Interviewer: The target is a MerR family transcriptional regulator from Lactobacillaceae: MNIQQVAAELLISPDTIRRWERLGMIPPIKRDNNGIRNLTKRDLQWLKFAKLLHAMNISSDFQIEYVKLVMLGKYATLARQTFVEEKLAQLQADYQCLVKQIKQIEQLVENEELD

The starting antibody Fv, with heavy (HC) and light (LC) chains each numbered sequentially, is: VH: EVQLVESGGGLVQPGGSLRLSCAASGFTFSSFDYNWVRQAPGKGLEWVGEIDSGMLGYTTHYAESVKGRFTISRDDSKNSLYLQMNSLKTEDTAVYYCARDSYGPFLGEEYLEEPAPWGQGTTVTVSS VL: DIVMTQTPLSLSVTPGQPASISCKSSQSLLDSQGKNDLNWVLQKPGQSPQRLIYEASNRASGVPDRFSGSGSGTDFTLKISRVEAEDVGVYYCMQYYSFSTFGQGTKLEIK

A model of the two together, with the target as the first chain:
Amino acid sequence: MNIQQVAAELLISPDTIRRWERLGMIPPIKRDNNGIRNLTKRDLQWLKFAKLLHAMNISSDFQIEYVKLVMLGKYATLARQTFVEEKLAQLQADYQCLVKQIKQIEQLVENEELD
Amino acid sequence: EVQLVESGGGLVQPGGSLRLSCAASGFTFSSFDYNWVRQAPGKGLEWVGEIDSGMLGYTTHYAESVKGRFTISRDDSKNSLYLQMNSLKTEDTAVYYCARDSYGPFLGEEYLEEPAPWGQGTTVTVSS
Amino acid sequence: DIVMTQTPLSLSVTPGQPASISCKSSQSLLDSQGKNDLNWVLQKPGQSPQRLIYEASNRASGVPDRFSGSGSGTDFTLKISRVEAEDVGVYYCMQYYSFSTFGQGTKLEIK
Repeated sequence: MNIQQVAAELLISPDTIRRWERLGMIPPIKRDNNGIRNLTKRDLQWLKFAKLLHAMNISSDFQIEYVKLVMLGKYATLARQTFVEEKLAQLQADYQCLVKQIKQIEQLVENEELD
Repeated sequence: EVQLVESGGGLVQPGGSLRLSCAASGFTFSSFDYNWVRQAPGKGLEWVGEIDSGMLGYTTHYAESVKGRFTISRDDSKNSLYLQMNSLKTEDTAVYYCARDSYGPFLGEEYLEEPAPWGQGTTVTVSS
Repeated sequence: DIVMTQTPLSLSVTPGQPASISCKSSQSLLDSQGKNDLNWVLQKPGQSPQRLIYEASNRASGVPDRFSGSGSGTDFTLKISRVEAEDVGVYYCMQYYSFSTFGQGTKLEIK
């Protein structure tokens, strides 16, 4: 697939795909003999994953480091697992904090009276 | 034990519809992508389509021969994969298999080494 | 679409002898991570398919070491060093470089 086809399918710009590759948010995309990007199913999966993390407001730094750990393969399996577990724990803590904040706001709404 | 079980096959007239199910057990269903593959009588395997996990947005892709007529869906809360087949043709007659994909940016290499589970298949016959 | 071409389509082998199956793709399967996106799959009589080889050369867990895969780019080979009676069935190569497509299959029989 070419970059225009993938961009259209994922509803992101070709410039976004180029930027994500340049920043290391996805593994490098193979070029053909003419220097044109030839995107594979694996490249498509990485772009879908990057799109999801972006929509979740997860930092580019997290994704760049995750890609580095994946590219190291079996030598970094434990480090990659630990890295993901730490991020999950952070997200769970943020969720609990949001639940408490919502309850506090709900109490303010219920206790607010007009006079 | 890791298991996939297809159901819902049967005899259908051309132009009819049928819905296949694939029930999973023994593993975390939501972590994987899934494929439908079919095999016409006396013929080889033919890829029908795929559906991604929620981490990849539940997107679907289809072989050209079924695009616009077949719809793949999944319900992670029920550990189930579905194939809705509309406007059936006699050439859709086949045994239909569901299969778990072993690839993904969030899956470790250990899943590549595992036997990729396939179901036992369910037979669809499209005949007048 | 990527076309996968297997040769031969049928193979009759005396037990204990080697067997070799060729698979050619219409375009390179070498992906951006340096992996060949090719599986070998066996369907034994009356059974569902099972994966033997992933990434062109790696045996799946539980697959005997008499099975070996080789090749890169467009040309791939599955070899069985000594065929046994349990090896009968149809062998498929399958690319997953761009979605999925299967070869026509190679039927292996004991003679």

Designer: Every structure and outcome here is a computed prediction, untested by experiment.

Interviewer: Would HC M55I help or hurt the interaction?

Designer: Neither, really, in the prediction. Like methionine, isoleucine at this CDR-H2 position rests against the target's Phe49 and Leu52, so either hydrophobic side chain seems to serve. The starting design remains the template, the best so far and the basis for the next variant.

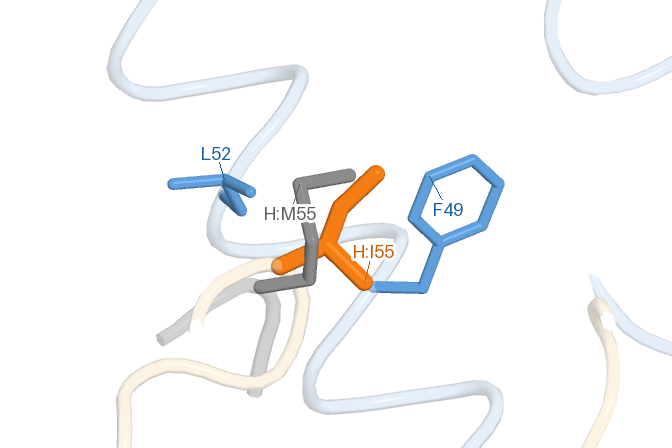
HC M55I beside target Phe49 and Leu52, with the old side chain gray, the new one orange and target residues blue. Each close-up shows one of several predicted models, with close polar atoms joined by dashes; the text counts only contacts that most of the models share.

Interviewer: If the binder carried HC G54F/G108S and LC Y96T, would binding get stronger?

Designer: Yes, it is predicted to strengthen. In CDR-H2, Gly54 only grazes target Leu52, whereas phenylalanine packs against it. HC position 108 still just brushes target Arg80, and LC position 96 keeps a faint contact with target Lys41 while losing one with Arg42. The added hydrophobic packing is a plausible cause, though no substitution is tested alone. All three enter the template.

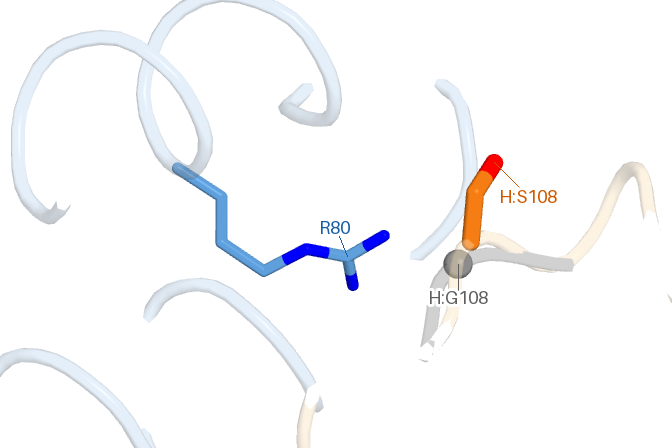
HC G108S beside target Arg80.

Interviewer: Judge the HC L56F variant: does binding drop?

Designer: No, predicted binding holds steady. The ring lies against target Gln45, Lys48 and Phe49, just as leucine does, while HC Pro105 loses its contacts with target Gln45, Trp46 and Tyr66. The extra bulk brings no evident benefit, and leucine stays.

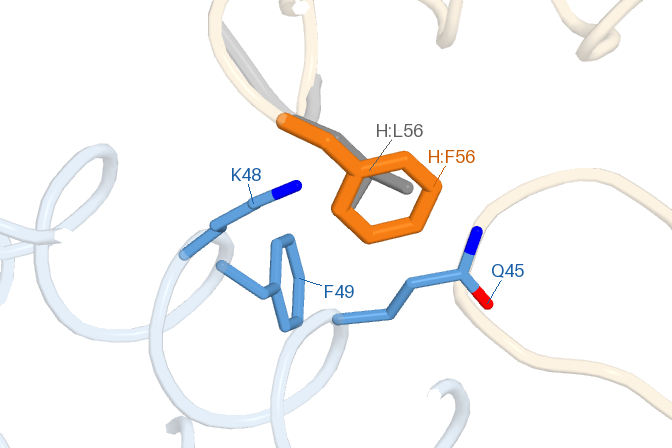
HC L56F with target Gln45, Lys48 and Phe49.

Interviewer: Would HC P105D hurt how this binder sticks?

Designer: Yes, it's predicted to hurt. This CDR-H3 proline nestles against target Gln45, Trp46 and Phe49, and its backbone hydrogen-bonds to Tyr66. The variant cannot be placed reliably, so its contacts are unknown, but a charge probably suits that largely aromatic patch poorly. The template is unchanged.

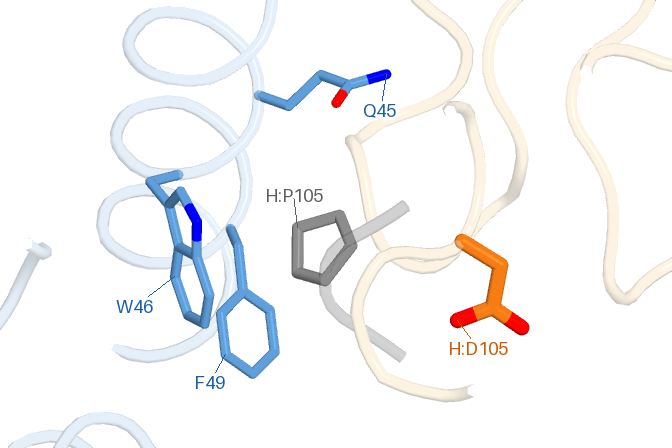
HC P105D laid onto the earlier design's pose, with target Gln45, Trp46 and Phe49.

Interviewer: Is HC F106V with LC F99Y stronger or weaker than the template?

Designer: Neither, it is modelled about on par. HC Val106 keeps the contact with target Phe49 and adds packing and a backbone hydrogen bond to Tyr66, while LC Tyr99 settles against target Lys41. HC Leu107 reaches target Gln45 and Trp46, and HC Glu110 pairs with target Arg80. However, HC Pro105 lets go of target Gln45, Trp46 and Tyr66. The exchanges appear to cancel, and neither substitution is kept.

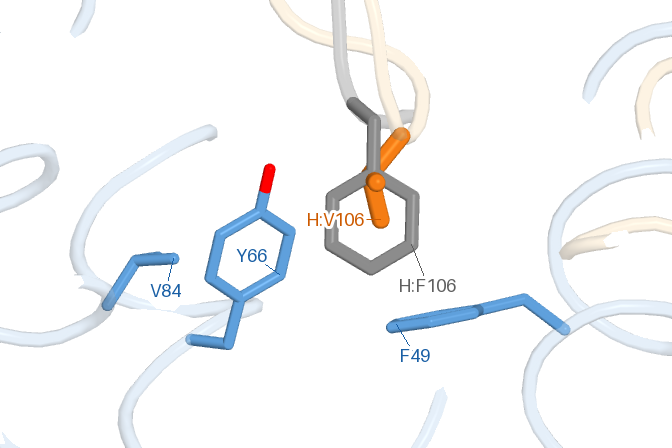
HC F106V with target Phe49, Tyr66 and Val84.

Interviewer: Would HC L107I with LC L30F/Y97V help or hurt?

Designer: Neither is expected. HC position 107 loses its faint touch on target Arg80. LC Phe30 packs against target Lys30 in place of a backbone hydrogen bond. LC Val97 lacks tyrosine's hydrogen bond to target Asn38 but retains the Thr40 packing and the backbone bond to Lys41. Nearby, LC Gln33 gains target Arg42 as LC Ser32 releases target Pro28 and Ile29. The template stands.

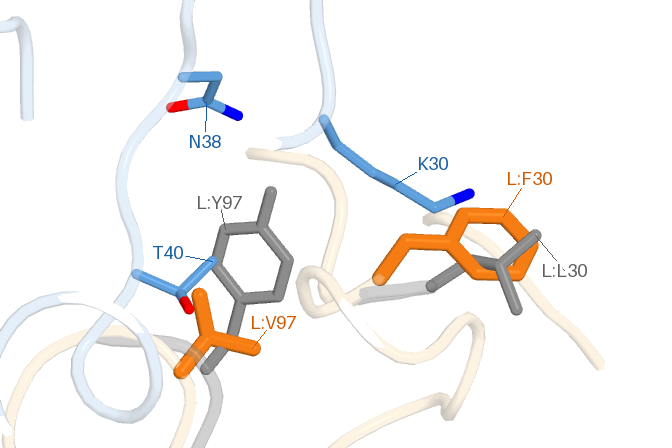
LC L30F/Y97V with target Lys30, Asn38 and Thr40.

Interviewer: With HC F54Y/P105S, would binding get stronger?

Designer: No, it is predicted to weaken sharply. In the template, HC Phe54 covers target Leu52 and HC Pro105 meets the aromatic patch; the variant has no trustworthy placement. Both substitutions bring a hydroxyl toward nonpolar surfaces, which may be costly, but their effects cannot be separated. Both are dropped.

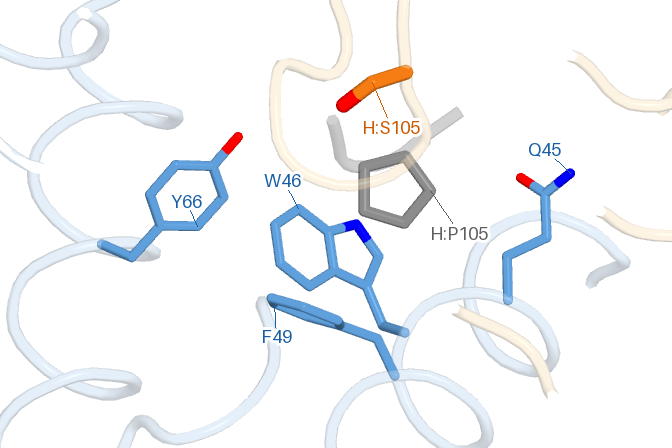
HC P105S laid onto the earlier design's pose, with target Gln45, Trp46, Phe49 and Tyr66.

Interviewer: Judge LC D31Q/S98T: does binding drop?

Designer: No, computed binding climbs. In CDR-L1, Asp31's salt bridge to target Arg42 gives way to glutamine packing against that arginine. In CDR-L3, Thr98 skims target Leu39 as well as the Lys41 that serine brushes. LC Ser32 also loses target Ile29. These contacts don't explain the gain, but both substitutions join the template.

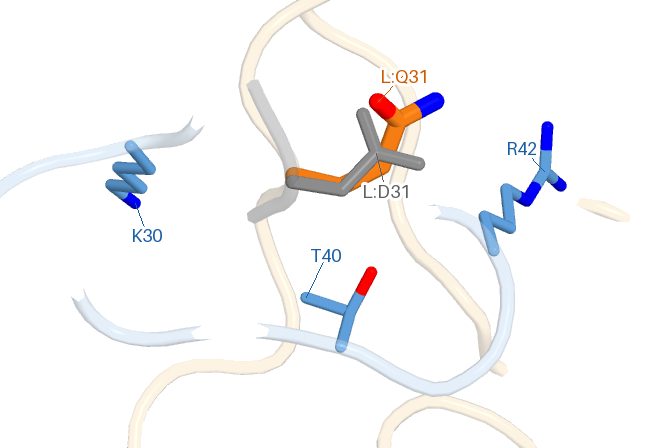
LC D31Q with target Lys30, Thr40 and Arg42.

Interviewer: Would LC E55Q hurt the binder's hold?

Designer: Yes, it's expected to hurt. This CDR-L2 glutamate forms a salt bridge with target Arg42, while glutamine, similar in size but neutral, finds no lasting contact. HC Tyr103 also slips off target Gln45. The charge seems to matter in this template, so glutamate stays.

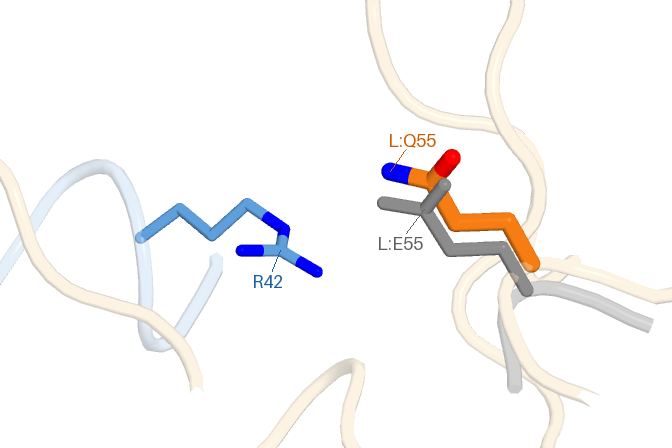
LC E55Q beside target Arg42.

Interviewer: Is HC E50D/P105H/F106D a stronger or weaker binder than the template?

Designer: Far weaker, by prediction, with no dependable pose. Shortening HC Glu50 could strain its salt bridge to target Lys41. In CDR-H3, histidine may crowd target Gln45 and Trp46, and aspartate replaces a ring that lies against target Phe49. Any of these could contribute, and none is kept.

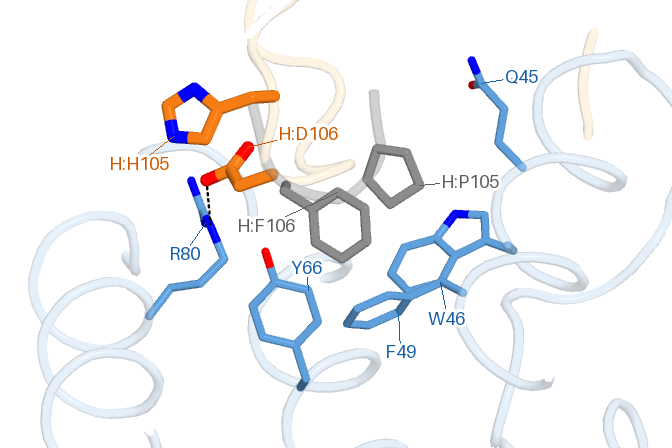
HC P105H/F106D with target Gln45, Trp46, Phe49, Tyr66 and Arg80.

Interviewer: Would LC Y97L help or hurt?

Designer: Neither, really, as modelled. Like valine earlier, leucine gives up the hydrogen bond to target Asn38 but preserves the Thr40 packing and the backbone pairing with Lys41. That suggests the Asn38 bond is dispensable. The template keeps tyrosine.

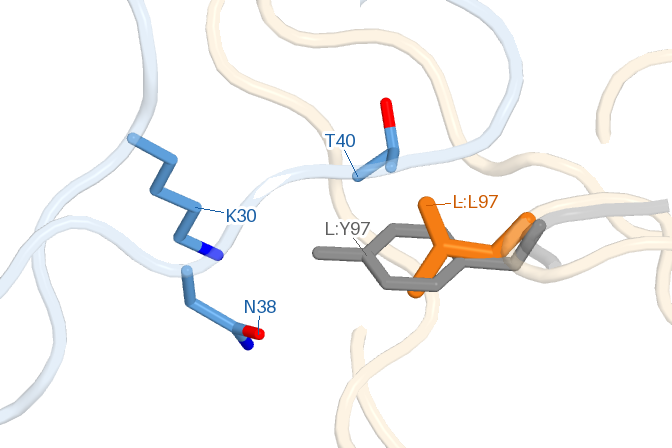
LC Y97L with target Lys30, Asn38 and Thr40.

Interviewer: If the binder carried HC L107Q and LC F99W, would it bind more strongly?

Designer: No, it should weaken instead, according to the prediction. HC Gln107 grazes target Arg80 much as leucine does, and LC Trp99 adds target Lys41 to phenylalanine's contact with Leu44. Nothing in those contacts accounts for the decline. Neither substitution carries forward.

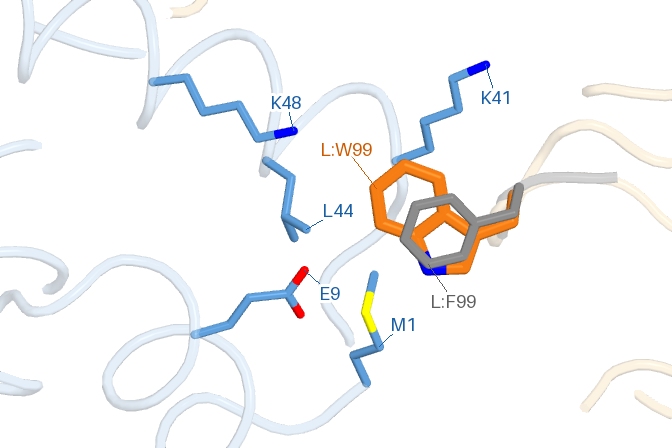
LC F99W with target Met1, Glu9, Lys41, Leu44 and Lys48.

Interviewer: Judge HC T59K: does binding drop?

Designer: Yes, predicted binding drops. This CDR-H2 threonine both touches and hydrogen-bonds to target Lys48. Lysine keeps the packing but bonds to the backbone of target Glu9 instead. Losing the original bond and putting two positive charges together probably outweighs the new link, so threonine stays.

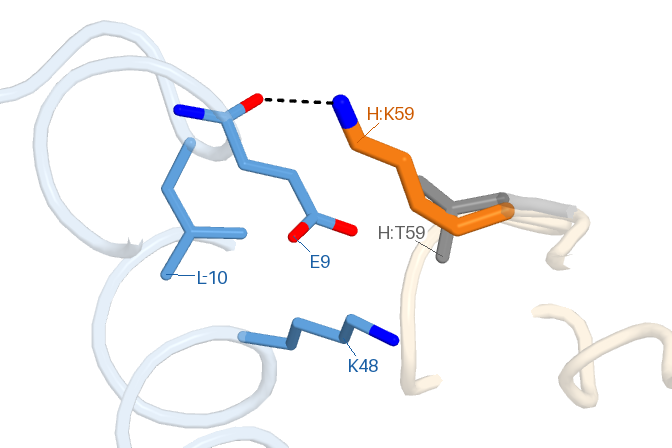
HC T59K with target Glu9, Leu10 and Lys48.

Interviewer: Would HC L56N with LC T96D/F99V hurt how it sticks?

Designer: Yes, it's predicted to hurt badly, leaving the binder's placement uncertain. Asparagine removes the hydrophobic side chain lying against target Gln45, Lys48 and Phe49. On the LC, valine shrinks the residue covering target Leu44, and aspartate adds charge near target Lys41. Lost packing is a reasonable guess, but no single substitution can be blamed. All are set aside.

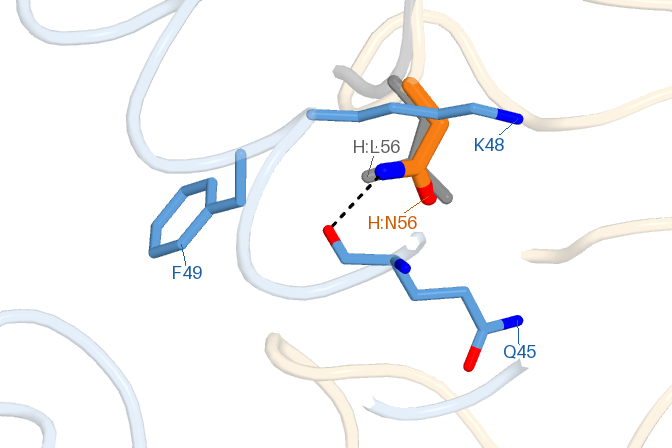
HC L56N with target Gln45, Lys48 and Phe49.

Interviewer: Is HC P105A stronger or weaker than the template?

Designer: Much stronger, in the prediction. Proline contacts target Gln45, Trp46 and Tyr66, whereas alanine merely brushes Phe49. The gains lie elsewhere: the backbones of HC Phe106 and Leu107 hydrogen-bond to target Tyr66 and Arg42 respectively, and HC Phe54 settles back against target Leu52. Meanwhile LC Asp37 and Glu55 lose their salt bridges to target Arg42, and HC Tyr103 leaves target Gln45.

Removing proline's ring may let CDR-H3 reseat. Since the variants with aspartate, serine or histidine here fare worse, the replacement probably needs to be small and nonpolar too, though the latter two come with other substitutions. Alanine is kept.

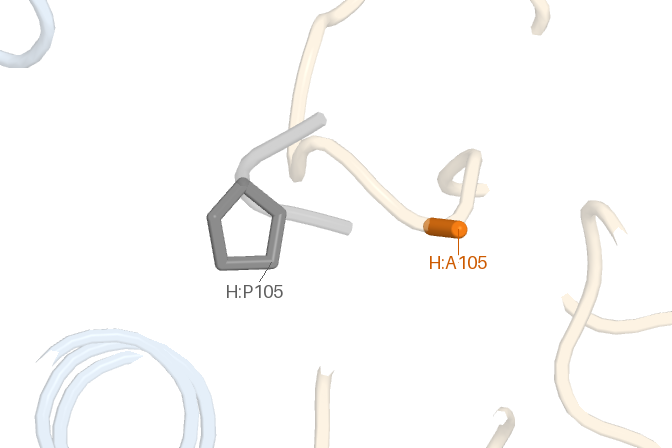
HC P105A, with the previous binder laid onto the variant's pose.

Interviewer: Which design comes out best overall?

Designer: The one with HC G54F/P105A/G108S and LC D31Q/Y96T/S98T. Its interface is confidently modelled, and it is predicted to bind far better than the start. Its sequence is: VH: EVQLVESGGGLVQPGGSLRLSCAASGFTFSSFDYNWVRQAPGKGLEWVGEIDSFMLGYTTHYAESVKGRFTISRDDSKNSLYLQMNSLKTEDTAVYYCARDSYGAFLSEEYLEEPAPWGQGTTVTVSS VL: DIVMTQTPLSLSVTPGQPASISCKSSQSLLQSQGKNDLNWVLQKPGQSPQRLIYEASNRASGVPDRFSGSGSGTDFTLKISRVEAEDVGVYYCMQTYTFSTFGQGTKLEIK

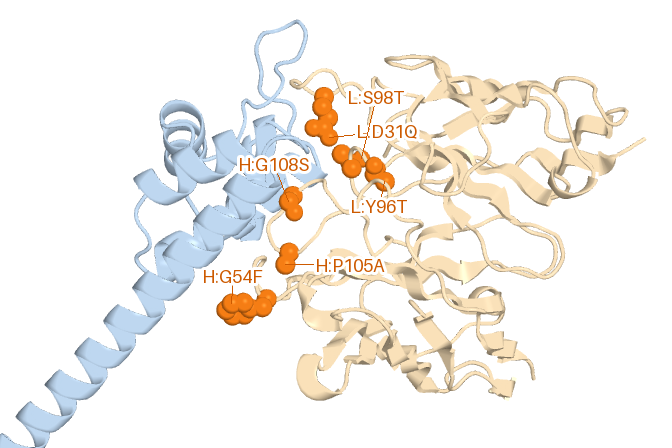
The whole final complex, with the target pale blue, the binder pale orange and side chains that differ from the start as orange spheres.

Interviewer: What does this target want from a binder?

Designer: The predictions favor hydrophobic cover for the target helix bearing Gln45, Trp46, Phe49 and Leu52. HC Phe54, Met55, Leu56, Phe106 and Leu107 supply it, with a small alanine at HC 105 apparently letting the loop fit.

Around that patch, they favor acidic and hydrogen-bonding partners for the target's positive charges: HC Glu50 and Asp101 for Lys41, HC Asp52 and Thr59 for Lys48, and HC Glu110 for Arg80. LC Leu30 and Ser32 hydrogen-bond to the target loop at Lys30 and Pro28, and LC Phe99 covers target Met1, Lys41 and Leu44. LC position 97 pairs with the backbone of target Lys41 and accepts leucine as readily as tyrosine.

They argue against aspartate at HC 105, lysine at HC 59, and neutralizing LC Glu55 while it pairs with target Arg42. More tentatively, since the evidence comes from combined substitutions, they discourage polar or charged replacements in the hydrophobic cover.